Replacements in a nanobody designed against a head-tail adaptor protein

Target, a head-tail adaptor protein: MATQARTDVFNDGLLAYGSVETKRIKGKAVGKVFSEAGRLYFAFMEARSSDYALAEGDNVSIDLKVKTPYEPGFSKRKPSQVVLEGEQYDVVSLDWDAGKTKLFWYLQKGGE

Starting nanobody, numbered sequentially: QVQLVESGGGLVQAGGSLRLSCAASGSTFRLYDVGWYRQAPGKQRELVAAITARGRAYYADSVKGRFTISRGNAKNTVYLQMNSLSVEDTAVYYCAAGFVYVLPSGNLRGVFEYWGQGTQVTVSS

The two are predicted to dock like this:
Amino acid sequence: MATQARTDVFNDGLLAYGSVETKRIKGKAVGKVFSEAGRLYFAFMEARSSDYALAEGDNVSIDLKVKTPYEPGFSKRKPSQVVLEGEQYDVVSLDWDAGKTKLFWYLQKGGE
Amino acid sequence: QVQLVESGGGLVQAGGSLRLSCAASGSTFRLYDVGWYRQAPGKQRELVAAITARGRAYYADSVKGRFTISRGNAKNTVYLQMNSLSVEDTAVYYCAAGFVYVLPSGNLRGVFEYWGQGTQVTVSS
Repeated sequence: MATQARTDVFNDGLLAYGSVETKRIKGKAVGKVFSEAGRLYFAFMEARSSDYALAEGDNVSIDLKVKTPYEPGFSKRKPSQVVLEGEQYDVVSLDWDAGKTKLFWYLQKGGE
Repeated sequence: QVQLVESGGGLVQAGGSLRLSCAASGSTFRLYDVGWYRQAPGKQRELVAAITARGRAYYADSVKGRFTISRGNAKNTVYLQMNSLSVEDTAVYYCAAGFVYVLPSGNLRGVFEYWGQGTQVTVSS
């Protein structure tokens, strides 16, 4: 029986992915806003100690690891931001399985 | 495809309580965020409570401490318990399924794809 959705693997909710854009009023920057590009079902994953070796810079840490269905093109144009469970995260890195059935998202709670 | 049906509205005296239910069809509803909106005559629709797929609840300041949103794990149902009602709570209440954001201000923003038909809540003085 074919499933109606991929929720048997990605069973923790929806995430929104996208970018941050500068909001301007009359040419003057007034802030930054999340610009949603799309949504994916996701599931939480346990972050391993080796996952921290993917982080770069002094202030980079991985707060959360999630998986989603594979989306073609994300290897070339990684979304920069994710919102899930109401909270916004920076996308530190994005990886995938050999079969290209899943994406693995390494997320850091955003700086201010 | 998700279909939503609200119930539990009615007439209640000020100080009273009502429990609204949002029953949903569709196997994916349990993975959506759910919001309760209300719209009084001549007013804009406002998001009063939201619950994430994992059960985290958020409230507008106007209803904090009086309203409680909850979600049944084994059922496609979300509830809004409304206590200490006043005439200002009179409105049509809608449930909606989609996605909720918490802005840096602490304010709620929802982007919802599926809406119920609404249920009338009338609070008499």

All structures and binding outcomes below are computational predictions, and none has been measured.

The starting nanobody is the initial reference. The first mutant has isoleucine in place of Leu31 and leucine in place of both Tyr32 and Tyr101. In CDR1, Leu31 contacts target Thr7, Asn11, Gly13 and Tyr41, and Tyr32 meets target Leu14; in CDR3, Tyr101 lies against target Phe34 and Val83. Predicted affinity is far lower. No reliable complex emerges, and the replacements cannot be judged separately.

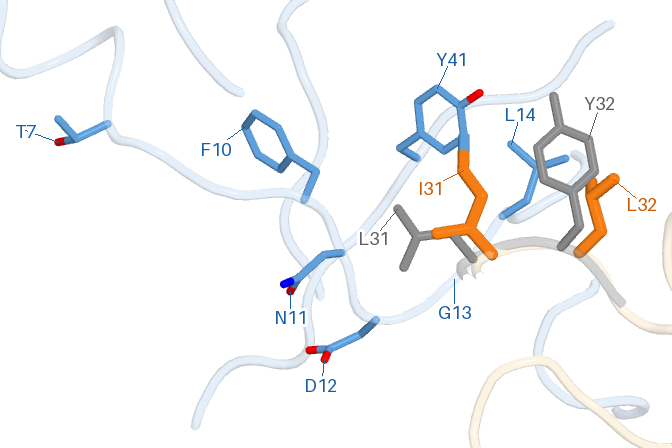
Isoleucine for Leu31 and leucine for Tyr32 near target Leu14 and Tyr41, with old side chains gray, new ones orange and target residues blue. Only one of the repeated predictions is pictured each time, with dashes for its possible hydrogen bonds; the discussion ignores those that don't recur across predictions.

Tyrosine is tried in place of Phe99, a CDR3 residue resting against target Leu14, Leu15, Ala16, Arg39 and Val83. Computed binding goes down sharply, leaving the pose uncertain. In this reference, the largely nonpolar patch may not accommodate an added hydroxyl.

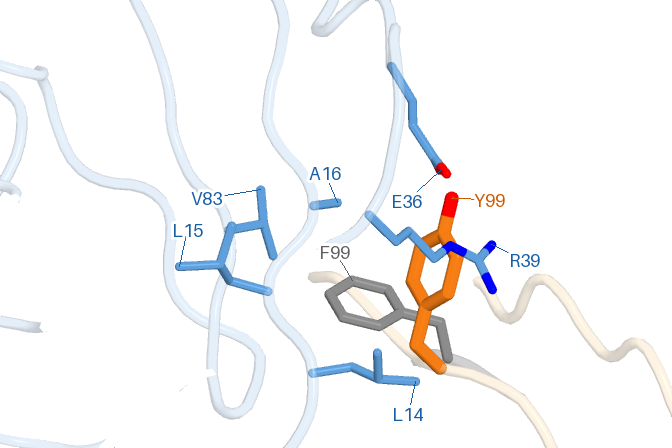
Tyrosine for Phe99, overlaid on the reference pose near target Leu14, Ala16 and Val83.

Asparagine replaces Arg54 and histidine replaces Val102. Arg54, in CDR2, forms a salt bridge with target Asp12, contacts Phe44 and makes a backbone hydrogen bond to Glu85; Val102 pairs its backbone with that of target Gly86. The mutant ranks much lower and cannot be placed reliably. Losing a positive charge between two acidic target residues may contribute.

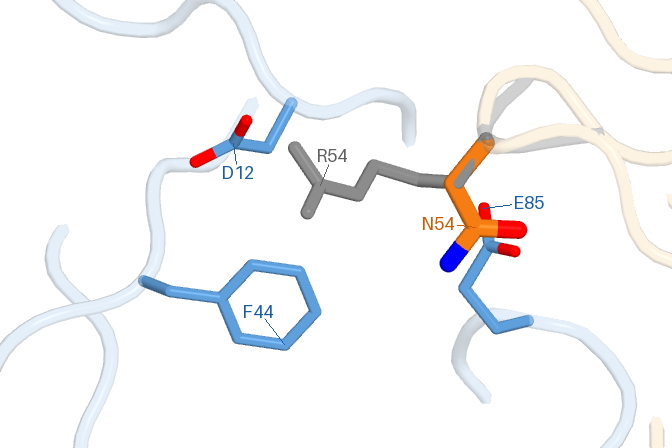
Asparagine for Arg54, overlaid on the reference pose near target Asp12, Phe44 and Glu85.

The next mutant has tyrosine in place of Leu31, aspartate in place of Gly98 and glutamine in place of Phe99. Leu31 and Phe99 pack broadly, whereas Gly98 only grazes target Leu14 and Arg39. The combination is predicted to diminish binding greatly. Its geometry is unresolved, but disturbing two hydrophobic contacts could be costly.

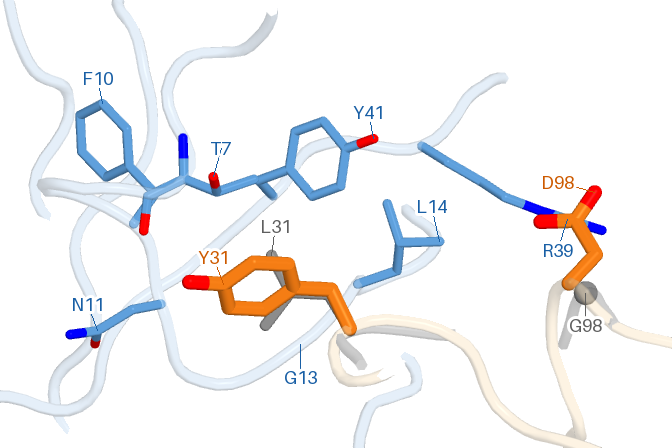
Tyrosine for Leu31 and aspartate for Gly98, overlaid on the reference pose near target Leu14, Arg39 and Tyr41.

Threonine replaces Arg30, which brushes target Thr7 and Asn11, and tryptophan replaces Thr52, which hydrogen-bonds to target Glu85. Predicted affinity is much lower, with no dependable pose. Tryptophan lacks threonine's hydroxyl and may be too bulky here.

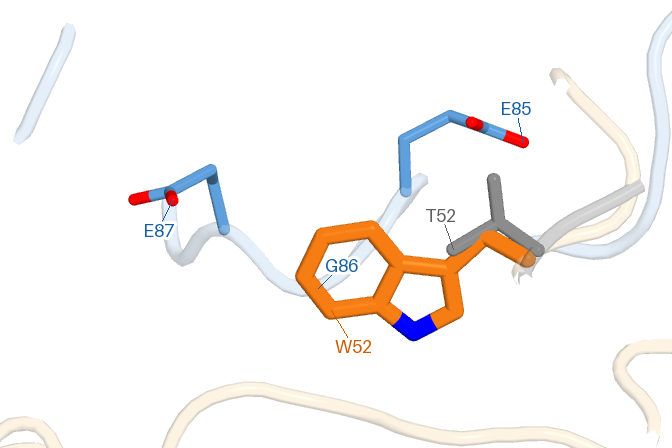
Tryptophan for Thr52, overlaid on the reference pose near target Glu85, Gly86 and Glu87.

Asparagine stands in place of Arg56, which hydrogen-bonds to the backbone of target Glu85 and forms a salt bridge with Glu87. Computed binding goes down. The new contacts are uncertain, but a short, neutral amide cannot keep the ion pair, which probably explains the decline.

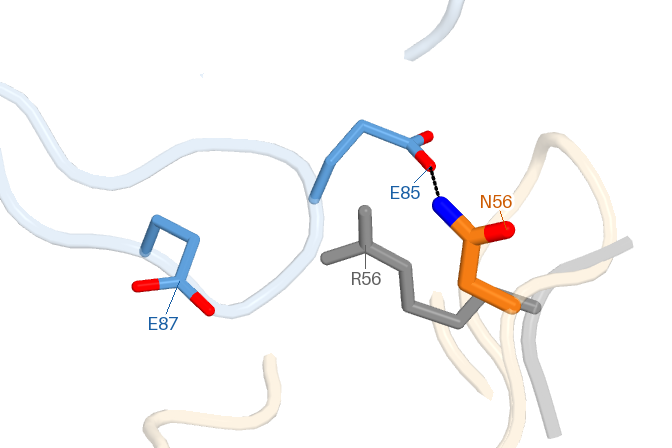
Asparagine for Arg56 near target Glu85 and Glu87.

Tyrosine replaces Arg54, the partner of target Asp12; proline replaces Val102, the partner of target Gly86; and isoleucine replaces Val111, which grazes target Arg39. This set is predicted to be strongly deleterious and yields no credible complex. Both the lost charge and proline's lack of a backbone amide hydrogen could matter.

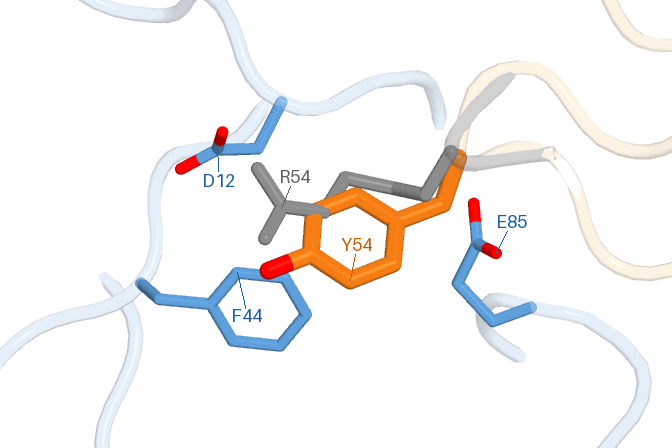
Tyrosine for Arg54, overlaid on the reference pose near target Asp12, Phe44 and Glu85.

Isoleucine in place of Leu31, beside target Gly13 and Tyr41, accompanies aspartate in place of Thr52, which bonds to target Glu85. The pair ranks far lower. Although the pose is undetermined, aspartate might repel that glutamate, which already lies near the nanobody's Asp33.

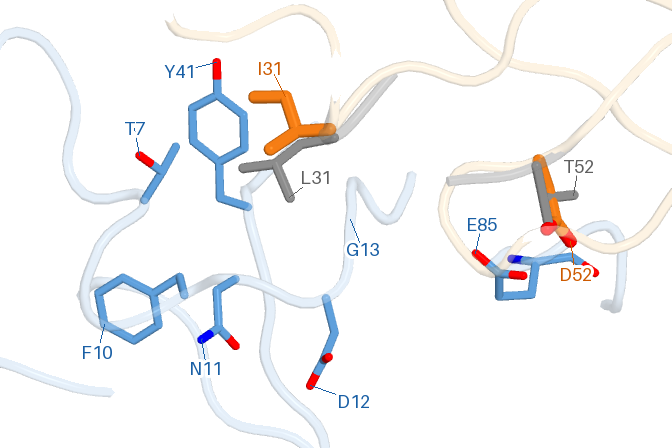
Isoleucine for Leu31 and aspartate for Thr52, overlaid on the reference pose near target Tyr41 and Glu85.

Phenylalanine takes the place of Ala53, which lightly contacts target Asp12, Gly13 and Glu85. Computed binding goes down steeply, and no reliable placement remains. There is probably too little room for a ring.

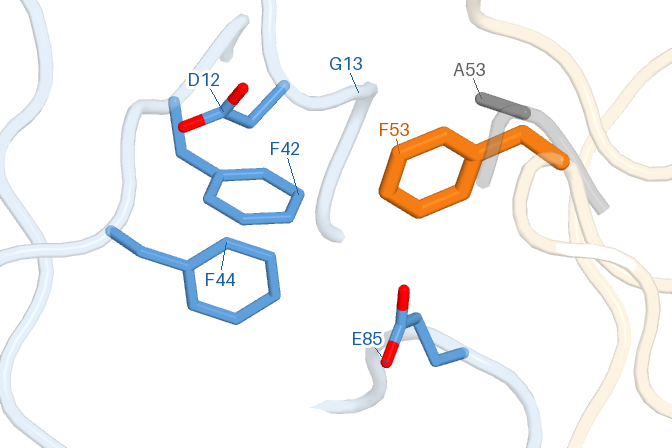
Phenylalanine for Ala53 near target Asp12, Gly13 and Glu85.

Aspartate in place of Gly98, next to target Leu14 and Arg39, is now tried alone. Predicted affinity is far lower. The pose is uncertain; despite the nearby positive charge, this position may need glycine's small size or backbone freedom.

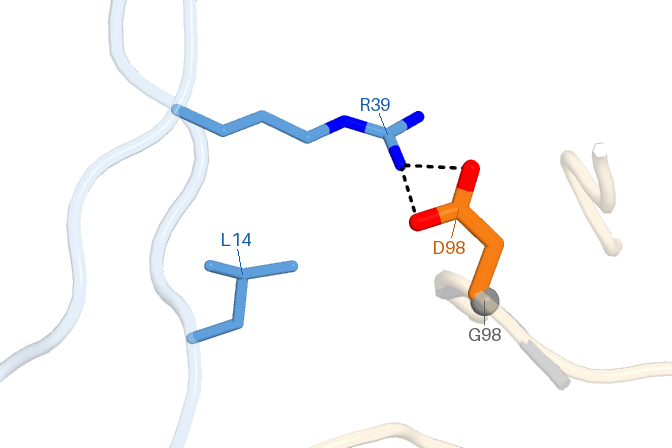
Aspartate for Gly98 near target Leu14 and Arg39.

Methionine replaces Phe112, which has no persistent target contact, and aspartate replaces Glu113, which forms a salt bridge with target Arg39. The pair is predicted to boost binding, and this mutant becomes the reference. Asp113 keeps the bridge and Met112 finds no steady partner, so the contacts do not explain the gain.

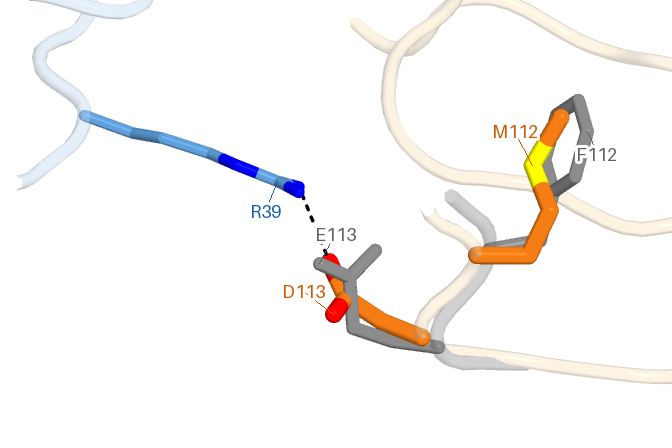
Methionine for Phe112 and aspartate for Glu113, with target Arg39.

Histidine replaces both Arg54 and Tyr58, and isoleucine replaces Tyr101. In this reference, Arg54 pairs with target Asp12, Tyr58 hydrogen-bonds to target Glu85 and Glu87, and Tyr101 contacts target Val83 and Gly86. The mutant ranks much lower, without a trustworthy pose. Histidine, being mostly uncharged, may substitute poorly for arginine.

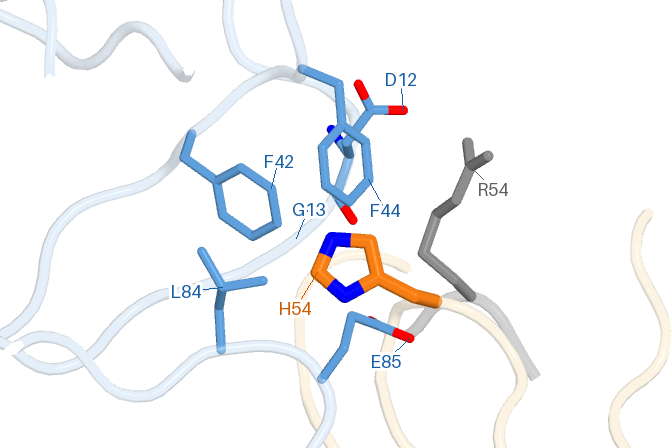
Histidine for Arg54, overlaid on the reference pose near target Asp12, Phe44 and Glu85.

Histidine stands in place of Ala53, whose backbone bonds to target Glu85, and tryptophan in place of Gly98, beside target Leu14 and Arg39. Together they are predicted to diminish binding severely. The complex is unresolved, plausibly because large rings crowd sites suited to small residues.

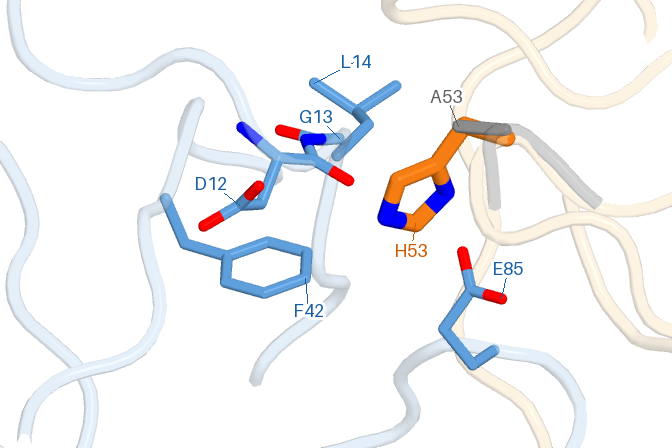
Histidine for Ala53, overlaid on the reference pose near target Asp12, Gly13 and Glu85.

Leucine in place of Tyr101, which contacts target Val83 and Gly86, is next tried alone. Predicted affinity is far higher, making this the reference. Leu101 lies against target Val83, Glu87 and Gln88. Elsewhere, Thr28 gains contact with target Tyr41, Phe99 exchanges target Leu15 for Phe34 and Glu36, and Tyr58 loses its hydrogen bond to target Glu87. The smaller hydrophobic side chain may let the loops settle better. The first mutant also carried Leu101, so its decline may stem from its CDR1 replacements, although the backgrounds differ.

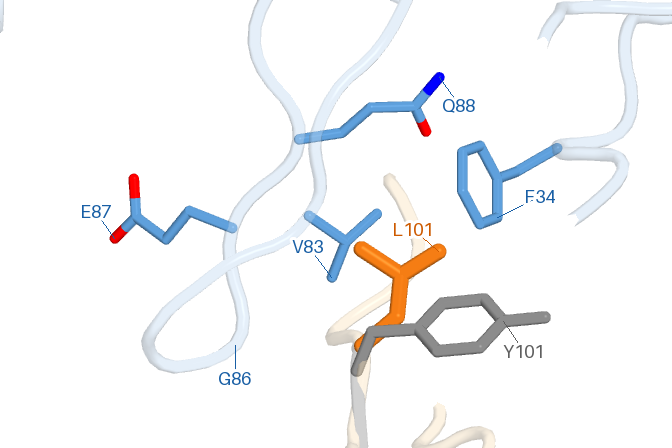
Leucine for Tyr101 near target Val83, Glu87 and Gln88.

Leucine replaces Tyr58, tyrosine replaces Phe99 and glycine replaces Val111. Tyr58 engages target Glu85 and Gly86; Phe99 contacts target Ala16, Phe34, Glu36, Arg39 and Val83; Val111 grazes target Glu36 and Arg39. Computed binding goes up, and all three replacements enter the reference. Leu58 has no lasting contact, Tyr99 keeps phenylalanine's neighbors, Gly111 makes a backbone hydrogen bond to target Arg39, and Tyr32 gains packing and a hydrogen bond with target Tyr41. Glycine may let the backbone approach more closely, but no replacement can be credited individually. Tyr99, unfavorable earlier, is perhaps tolerated because its surroundings have shifted.

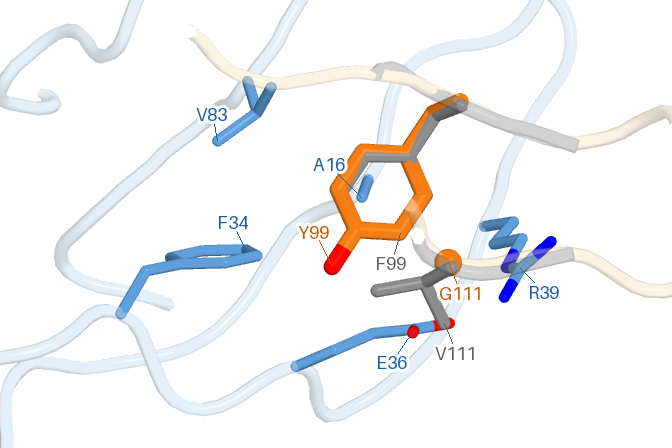
Tyrosine for Phe99 and glycine for Val111 near target Phe34, Glu36 and Arg39.

Glutamine replaces Gly98, near target Leu14 and Arg39, and isoleucine replaces Val100, which brushes target Val83 and Gly86. The pair is predicted to be highly deleterious. No reliable pose results, again consistent with limited room at position 98, though Ile100 may contribute.

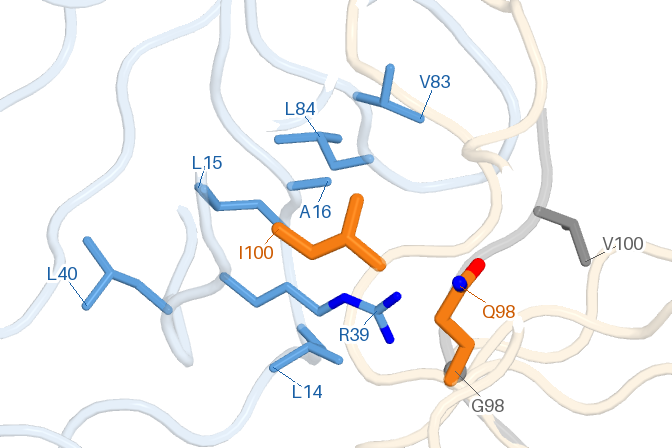
Glutamine for Gly98 and isoleucine for Val100, overlaid on the reference pose near target Leu14, Arg39 and Val83.

Serine replaces both Arg54 and Gly111, and glutamate replaces Arg56. The arginines pair with target Asp12 and Glu87, respectively, and Gly111 bonds to target Arg39. Predicted affinity is much lower and the placement uncertain. Removing two positive charges and adding a negative one probably suits this acidic surface poorly.

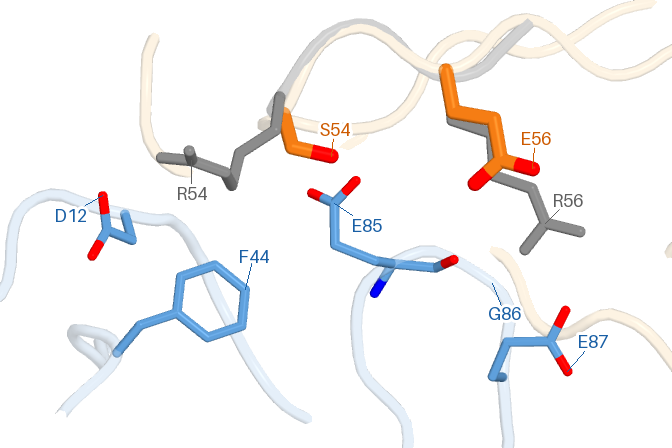
Serine for Arg54 and glutamate for Arg56, overlaid on the reference pose near target Asp12, Glu85 and Glu87.

Valine replaces Thr28, and tyrosine replaces both Leu31 and Arg54. Thr28 and Leu31 contact target Tyr41, Leu31 also shares a backbone hydrogen bond with target Leu14, and Arg54 pairs with target Asp12. The mutant ranks far lower and has no dependable geometry. Crowding at position 31 and the missing salt bridge are possible causes.

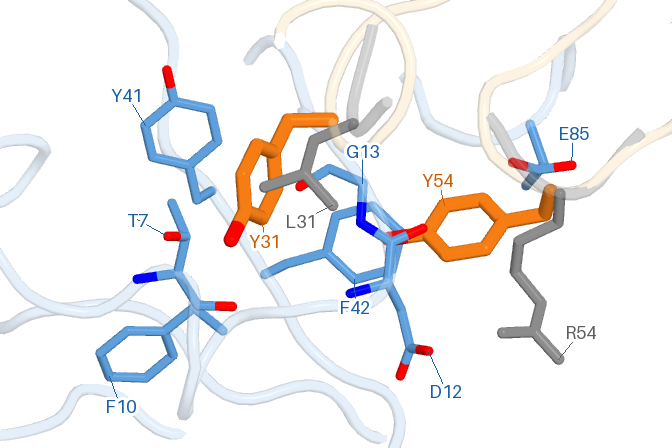
Tyrosines for Leu31 and Arg54, overlaid on the reference pose near target Asp12, Tyr41 and Glu85.

Phenylalanine replaces Tyr32, which contacts target Leu14 and hydrogen-bonds to Tyr41, and glutamine replaces Asp113, the salt-bridge partner of target Arg39. The pair is predicted to be roughly neutral, and the reference is retained. Phe32 keeps only the contact with target Leu14, while Gln113 scarcely reaches target Arg39. Both lost polar interactions therefore seem dispensable here, unless opposing effects cancel.

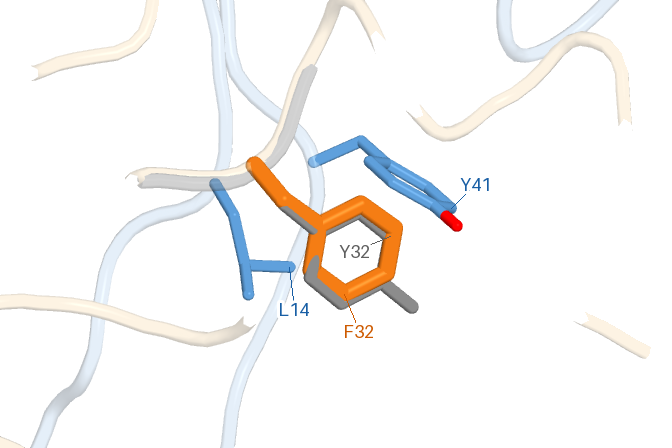
Phenylalanine for Tyr32 near target Leu14 and Tyr41.

The best design carries Leu58, Tyr99, Leu101, Gly111, Met112 and Asp113. Its interface is modelled with confidence, and its predicted affinity is far higher than the starting nanobody's.

Final nanobody: QVQLVESGGGLVQAGGSLRLSCAASGSTFRLYDVGWYRQAPGKQRELVAAITARGRALYADSVKGRFTISRGNAKNTVYLQMNSLSVEDTAVYYCAAGYVLVLPSGNLRGGMDYWGQGTQVTVSS

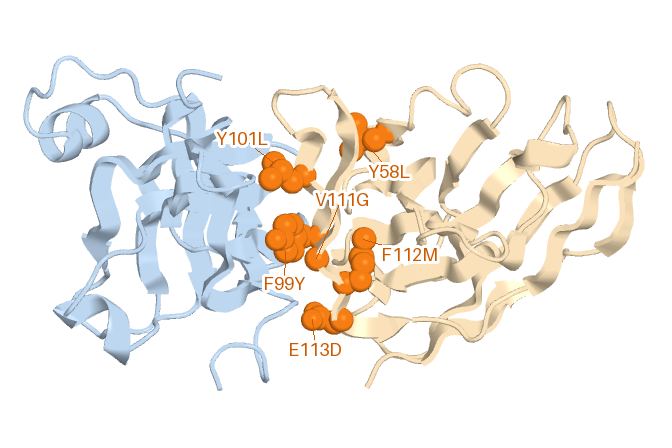
The final complex, with the target pale blue, the nanobody pale orange and side chains that differ from the start as orange spheres.

For this target, the predictions favor a CDR2 that complements target Asp12, Glu85 and Glu87: arginines at 54 and 56, a small hydrogen-bonding threonine at 52 and a compact alanine at 53. In CDR1 they favor leucine at 31 and an aromatic ring at 32, against target Tyr41 and Leu14. In CDR3 they favor glycine at 98, an aromatic ring at 99 and, most clearly, leucine at 101 beside target Val83, with backbone hydrogen bonds from Val102 and Gly111 to target Gly86 and Arg39. The nanobody's ring at 58, hydroxyl at 32 and charge at 113 appear less important, and tolerance of tyrosine at 99 depends on context. The predictions argue against bulk at 52 or 53, side chains at 98, and less positive charge in CDR2, although much of this evidence comes from combined replacements.